Q: How does a small protein grip a mostly helical surface where nonpolar patches lie among charged side chains, which are costly to bury without a partner? The target is a DUF6306 domain-containing protein from Burkholderia: MSNRTHDDGHDARPAKAADESADAQRDALLALLNELLEAERAGARVASETAVEIDDPELHRLVAGIRQDEAHWCAVLVDAIRSLDATPTHATGAFYEKAMAIDDLAERLAFLNRGQRWVVRKLQALLPTLAQPDMHHALTQMLVAHEKNIGAVDVQLRIKGGEPGAV

The starting design is a 73-residue minibinder: PPLTPAQRMARDPEYARALIRFLLVAITGGGFAESFDDDDPDGLEDDRRAKRPALRFAQFSFALYREELRRRQ

The two are predicted to dock like this:
Amino acid sequence: MSNRTHDDGHDARPAKAADESADAQRDALLALLNELLEAERAGARVASETAVEIDDPELHRLVAGIRQDEAHWCAVLVDAIRSLDATPTHATGAFYEKAMAIDDLAERLAFLNRGQRWVVRKLQALLPTLAQPDMHHALTQMLVAHEKNIGAVDVQLRIKGGEPGAV
Amino acid sequence: PPLTPAQRMARDPEYARALIRFLLVAITGGGFAESFDDDDPDGLEDDRRAKRPALRFAQFSFALYREELRRRQ
């Protein structure tokens, strides 16, 4: 009869490296989720304050909708961060200050769209590696929604920029 | 038990490519406010917040990946 318990104390290095790799993977995911959250917070504020300046009804509705969308994605990101047993950051990024320093409305909206494209690029890189089905689904919806909003703003900027003096 | 990233990389070339792309974006990509060139998705400046965790993840995963390849030889 063999009642030996295998003692793996001598293999602490591989087990410790695997633990550290898993911790580092979680930390990399959390850092990105928090950057996305801060980008969405900043974008929502830019959209909210910019909408006040817009006289054109169609453009106003689009920008107000972007604010609402980004507020929704903030809530999704908070849930994702909490699902990893972490606390979301409250930091304000420099994007908000940079965007609101742009006086020209069309230029500011183009700047907002560059921020939206940053979000798309990060989501495109993240999604194929993401193992959690619920988070993957939610962030895929976020990606699609951002692509739609980017396209809508691009159309409006082409109309406005290509036809000076036109409504 | 779930495969580690290193084990998955060694067995699944599509996952390996996706993970390498994610790490390159996280390590070399700019932070939110610094990356505004649509034609340069790799960013123009070092990351701020995400770079350090991604570097640690790459370092540990590469070490484990190298060890996994050695076992298979």
């Amino acid at each position: 009869m063999s009642n030996r318990t295998h003692d793996d104390g001598h293999d602490a290095r591989p087990a410790k490296a695997a633990d550290e790799s898993a911790d580092a993977q979680r930390d990399a995911l959390l850092a990105l989720l928090n950057e996305l959250l801060e980008a969405e917070r900043a974008g929502a504020r830019v959209a909210s304050e910019t909408a006040v300046e817009i006289d054109d009804p169609e453009l106003h509705r689009l920008v107000a909708g972007i604010r609402q969308d980004e507020a929704h994605w903030c809530a999704v990101l908070v849930d994702a961060i909490r699902s990893l047993d972490a606390t979301p950051t409250h930091a304000t990024g420099a994007f908000y200050e940079k965007a609101m320093a742009i006086d020209d409305l069309a230029e500011r909206l183009a700047f907002l769209n560059r921020g939206q494209r940053w979000v798309v690029r990060k989501l495109q890189a993240l999604l194929p590696t993401l193992a959690q089905p619920d988070m993957h689904h939610a962030l895929t919806q976020m990606l699609v929604a951002h692509e739609k909003n980017i396209g809508a703003v691009d159309v409006q900027l082409r109309i406005k920029g290509g036809e000076p003096g036109a409504v | 038990p779930p495969l580690t990233p290193a084990q998955r990389m060694a067995r699944d070339p599509e996952y390996a490519r996706a993970l390498i792309r994610f790490l390159l974006v996280a390590i070399t990509g700019g932070g939110f406010a610094e990356s505004f060139d649509d034609d340069d998705p790799d960013g123009l400046e070092d990351d701020r917040r995400a770079k350090r965790p991604a570097l640690r993840f790459a370092q540990f995963s590469f070490a484990l990946y190298r060890e996994e390849l050695r076992r298979r030889q």

A: It has to match both shape and charge. Every structure and outcome here is computed, with nothing measured in a lab.

Q: The first candidate carries Y15F and A18G in binder helix 2. The start has no reliable placement on the target, so its residues have no known partners. Is this variant predicted to hold on as well?

A: No, less well, and it is also unplaced. It loses a hydroxyl, and glycine may loosen the helix, but the two effects can't be separated.

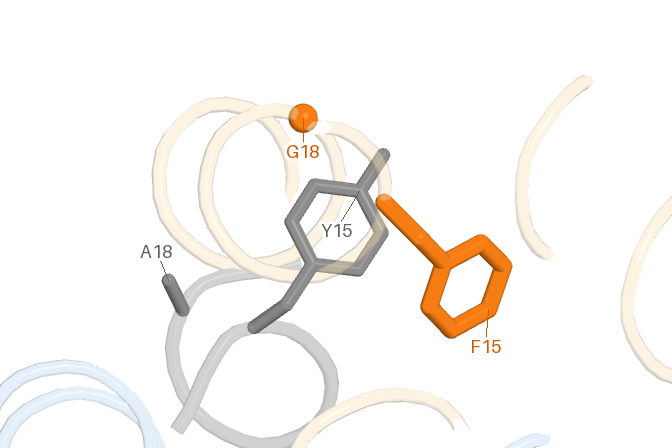
A18G and Y15F, with old side chains gray and new ones orange; target residues, blue in close-ups, are too distant to appear here. Only one of the repeated predictions is pictured each time, with dashes for its possible hydrogen bonds; the discussion ignores those that don't recur across predictions.

Q: Does predicted binding rise with R49L and L64Y, in binder helix 4?

A: No, it falls. A positive charge goes and an aromatic ring arrives, but there are no dependable contacts to explain the drop.

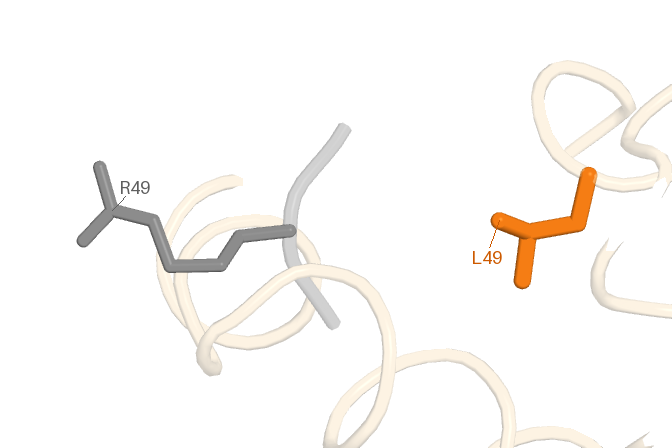
R49L, with no target residue near enough to draw.

Q: True or false: D38E, in a binder loop, weakens modelled binding.

A: True, it is predicted to weaken. The same charge now reaches one carbon farther, and the binder's position stays uncertain.

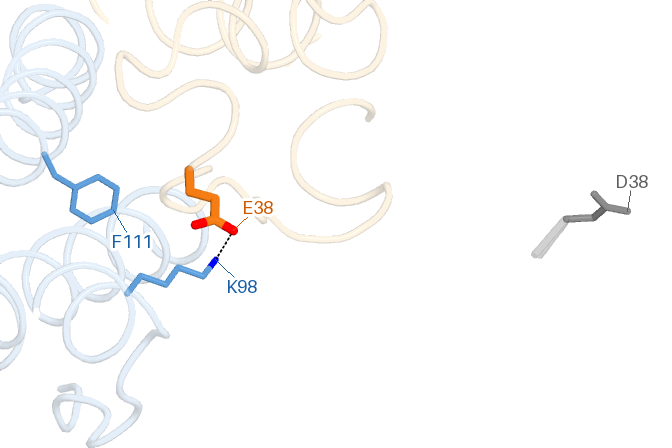
D38E, with target K98 and F111.

Q: Pair D38E with F22W in binder helix 2. Is expected binding stronger or weaker?

A: Weaker, still with no settled placement. D38E is unfavorable alone, so the larger ring can't be singled out.

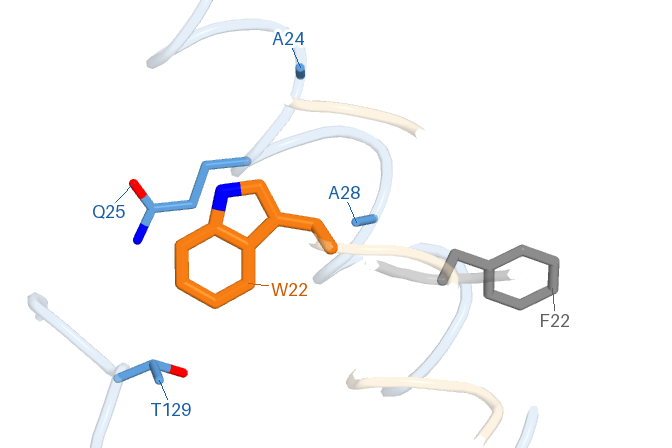
F22W, with target A24, Q25, A28 and T129.

Q: With R56L and F57L in helix 4, is the binder predicted to keep its grip?

A: No, it holds less well. Leucine suits helices, but replacing a charge and a ring with it yields no clear docking to interpret.

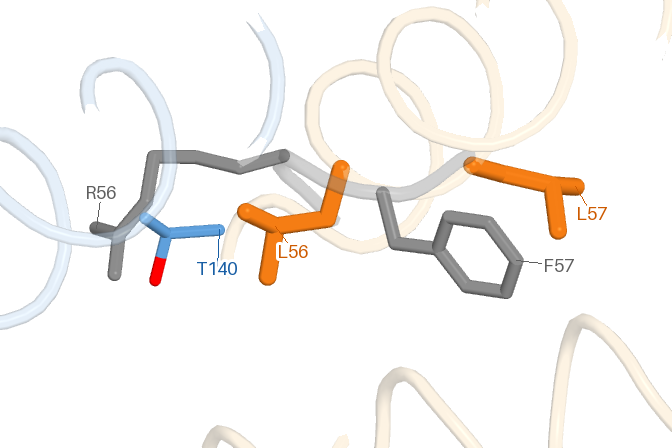
F57L and R56L, with target T140.

Q: Does computed binding go up after F57W and L64E, in that same helix?

A: No, it goes down. One ring grows and a nonpolar side chain turns acidic, but the complex is too uncertain to say which matters.

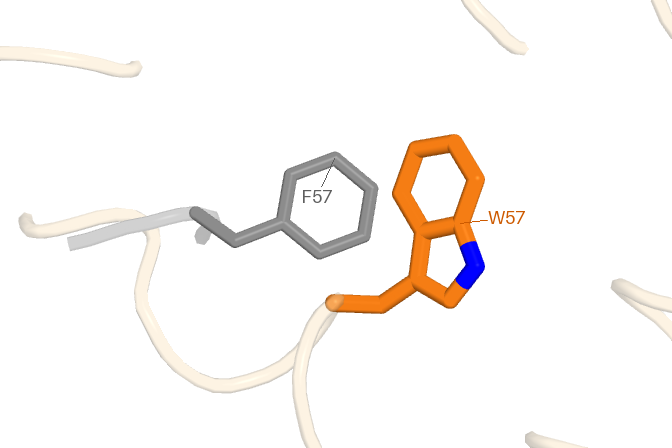
F57W, with no target residue in drawing range.

Q: True or false: V25W, in binder helix 2, makes a weaker predicted binder.

A: True. Tryptophan is much bulkier than valine, though without a trustworthy structure crowding is only a guess. The start remains the current lead.

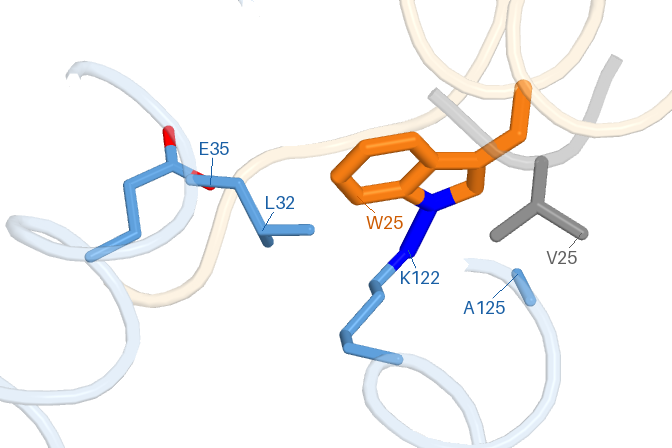
V25W, with target L32, E35, K122 and A125.

Q: Take G30P in a binder loop together with D46R in helix 4. Stronger or weaker in the prediction?

A: Far stronger, and this becomes the current lead, with a defined position on the target. The backbone at binder P30 hydrogen-bonds to target W118 and K122. Binder R46 forms a salt bridge with target E38 and a hydrogen bond to the backbone of T92. Proline may stiffen the loop into a useful shape, while arginine offers attraction where aspartate could have repelled E38. Neither mutation can be credited alone.

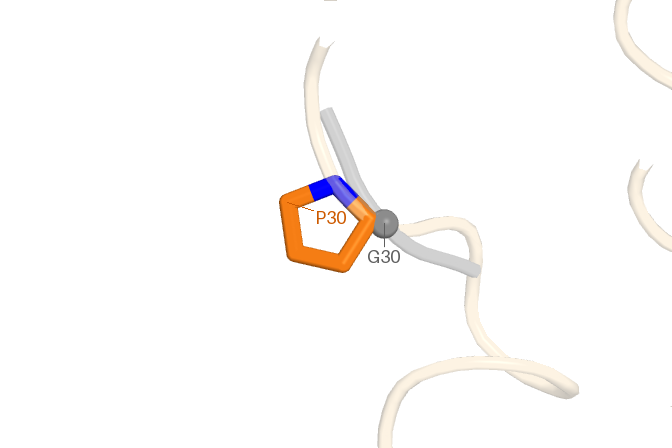
G30P, shown without target residues, as none lies close enough.

Q: Next come P53I and F57W in binder helix 4. P53 rests on target D27 and A28, and F57 on A24, Q25 and A28. Is the predicted hold as good as before?

A: Yes, about as good, so the current lead stays. Both replacements keep those partners. Elsewhere, binder F22 gains target L32 and binder R46 gains A91, while binder V25 loses a backbone hydrogen bond to K122 and binder D38 a salt bridge with K98. The gains and losses may cancel.

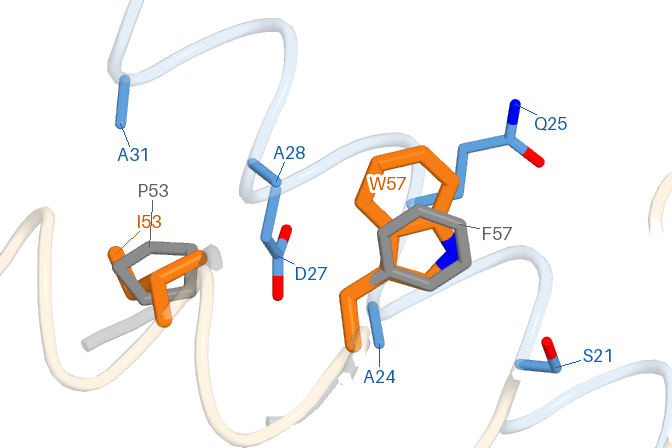
F57W and P53I, with target S21, A24, Q25, D27, A28 and A31.

Q: Binder S61, in helix 4, only grazes target S21. Does predicted binding rise after S61L?

A: Yes, it rises, and S61L joins the current lead. Leucine also just grazes S21, and binder F57 loses target A28, so contacts don't explain the gain. Leucine favors helices more than serine does and may steady this one.

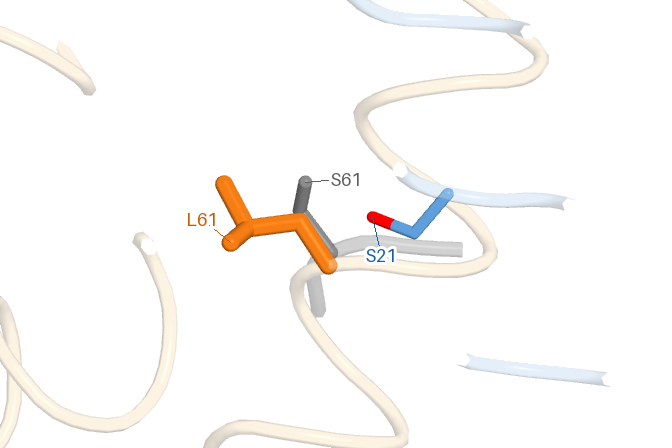
S61L, with target S21.

Q: Binder L19, in helix 2, lies against target T129. Binder F36, in helix 3, nestles among target F95, F111, R114, G115 and W118, with a backbone hydrogen bond to K98. True or false: L19M plus F36L weakens predicted binding.

A: False; it barely shifts, and the pair isn't kept. M19 still meets T129, while L36 retains only F95 and F111. Binder F32 also loses target E38, and binder D37 loses A94. Leucine may cover enough of the aromatic patch, or methionine may offset a loss.

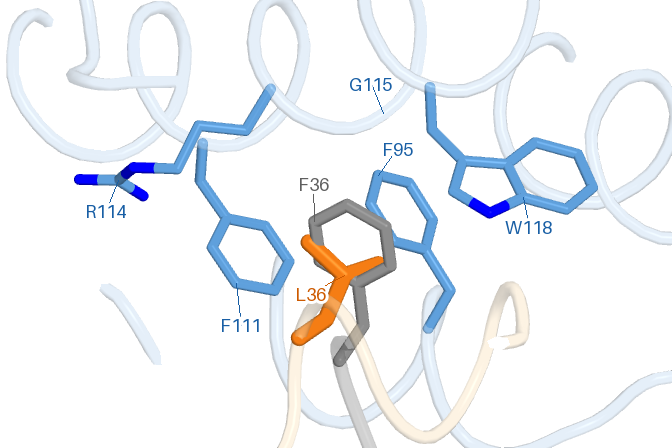
F36L, with target F95, F111, R114, G115 and W118.

Q: Binder Y15, in helix 2, brushes target P128 and T129, while binder R46 engages E38, A91 and T92. With Y15H and R46S, is modelled binding stronger or weaker?

A: Far weaker. Neither new residue keeps a steady partner. Binder F36 also loses target W118, binder D37 its hydrogen bond to the A94 backbone, and binder D39 its salt bridge with K98. Short, neutral serine can't replace arginine's salt bridge, which is a likely cause, though Y15H may contribute.

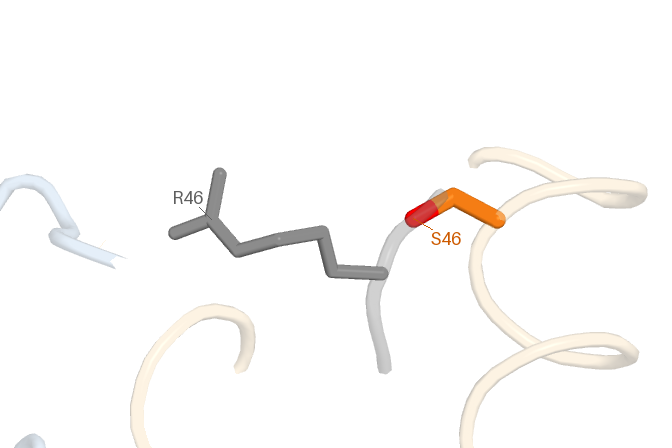
R46S, with no target residue close enough to show.

Q: Now combine Y15F, at that same light contact, with D39Y, at the binder loop residue that pairs with target K98. Is the variant expected to hold on as well?

A: No, far less well, and it no longer docks reliably. Tyrosine lacks the negative charge that complements lysine, which may explain it. But Y15F also appears in an earlier unfavorable pair, so the missing hydroxyl could matter too.

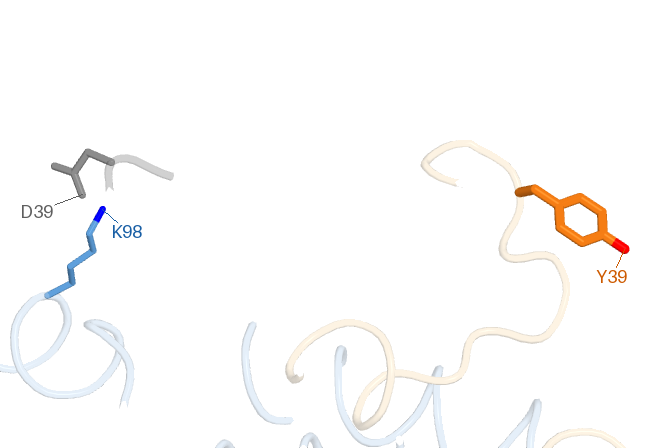
D39Y, with target K98.

Q: Binder loop residue G29 skims target K122, as binder L61 does S21. Does computed binding increase with G29D and L61S?

A: No, it drops steeply, and the placement becomes uncertain. An earlier lead docks with S61 and differs from this candidate only at position 29, which implicates G29D beyond the cost of losing leucine. Despite the nearby lysine, the loop may need glycine's small size or unusual backbone angles more than a negative charge.

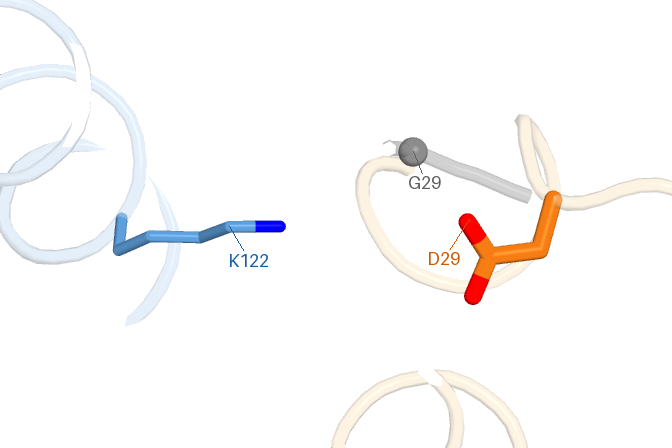
G29D, with target K122.

Q: Binder L19 contacts target T129, and binder P53 contacts D27 and A28. True or false: L19M with P53A gives weaker predicted binding.

A: False, it is predicted to strengthen, and both mutations enter the current lead. Their partners are unchanged, so contacts offer no explanation. Removing proline may regularize helix 4, or flexible methionine may fit better. Yet L19M and a different proline replacement each appear in earlier neutral pairs, so the credit stays unresolved.

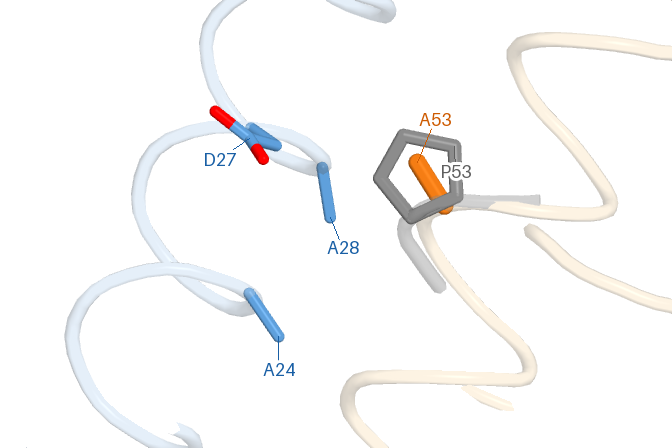
P53A, with target A24, D27 and A28.

Q: Binder A53 now sits against target D27 and A28. Does A53Y make expected binding stronger or weaker?

A: Neither; it is about equal, so alanine stays. Tyrosine meets the same residues, suggesting that this position has room for a ring but gains little from one.

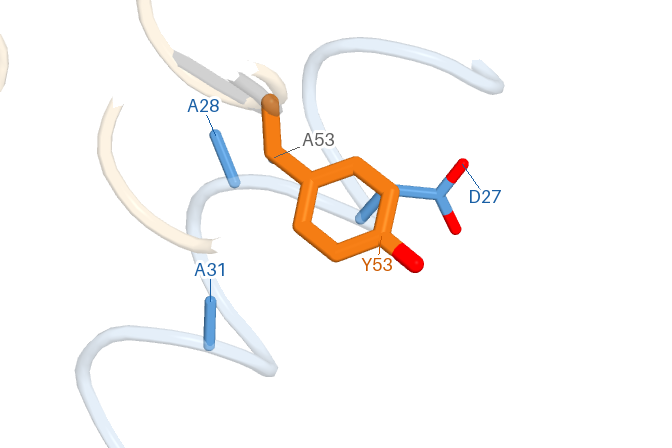
A53Y, with target D27, A28 and A31.

Q: In binder helix 3, F32 presses on target A39, F95 and W118, and F36 on F95, F111, R114, G115 and W118. With F32Y and F36L, is the modelled grip as good?

A: Yes, about the same, and the current lead is unchanged. Y32 adds target E38, while L36 gives up G115 and W118. Binder S35 picks up W118 and a backbone hydrogen bond to R114, and binder F22 reaches target L32. These contacts may make up for the smaller side chain at 36.

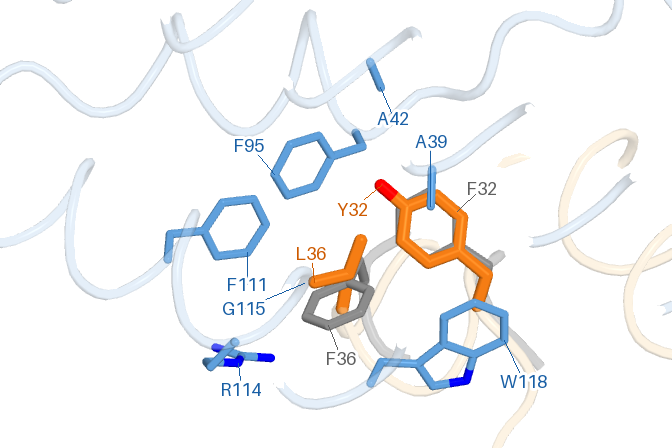
F32Y and F36L, with target A39, A42, F95, F111, R114, G115 and W118.

Q: Which design comes out best overall?

A: The one carrying L19M, G30P, D46R, P53A and S61L. It has a confidently modelled interface and is predicted to bind far better than the start. Its sequence is: PPLTPAQRMARDPEYARAMIRFLLVAITGPGFAESFDDDDPDGLERDRRAKRAALRFAQFLFALYREELRRRQ

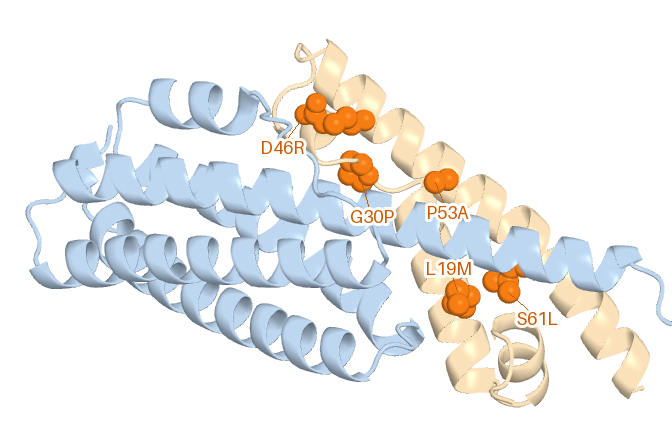
The whole final complex, with the target pale blue, the binder pale orange and side chains that differ from the start as orange spheres.

Q: So what does this target want from a binder?

A: The predictions favor large nonpolar side chains at binder 32 and 36, covering the aromatic patch of target F95, F111 and W118. Phenylalanine serves at both, and tyrosine at 32 with leucine at 36 is tolerated. In binder helix 2, the nonpolar A18, M19, F22 and V25 cover target A125, L126, P128 and T129. Along helix 4, binder A53, R56, F57, F60 and L64 follow the alanine-rich target helix from A17 to A28. Position 53 accepts small or large side chains, and 61 does better with leucine than serine despite little contact.

For the polar part, the predictions favor arginine at binder 46, facing target E38 and T92, together with proline at 30, whose backbone bonds to target W118 and K122. They also favor keeping binder G29 and, less certainly, Y15 and D39. Binder D47 lies near the like-charged target E35, a possible repulsion that no candidate tests. The changes to avoid, by these predictions, are aspartate at 29 and the paired mutations that alter Y15 while stripping the charge from 39 or 46.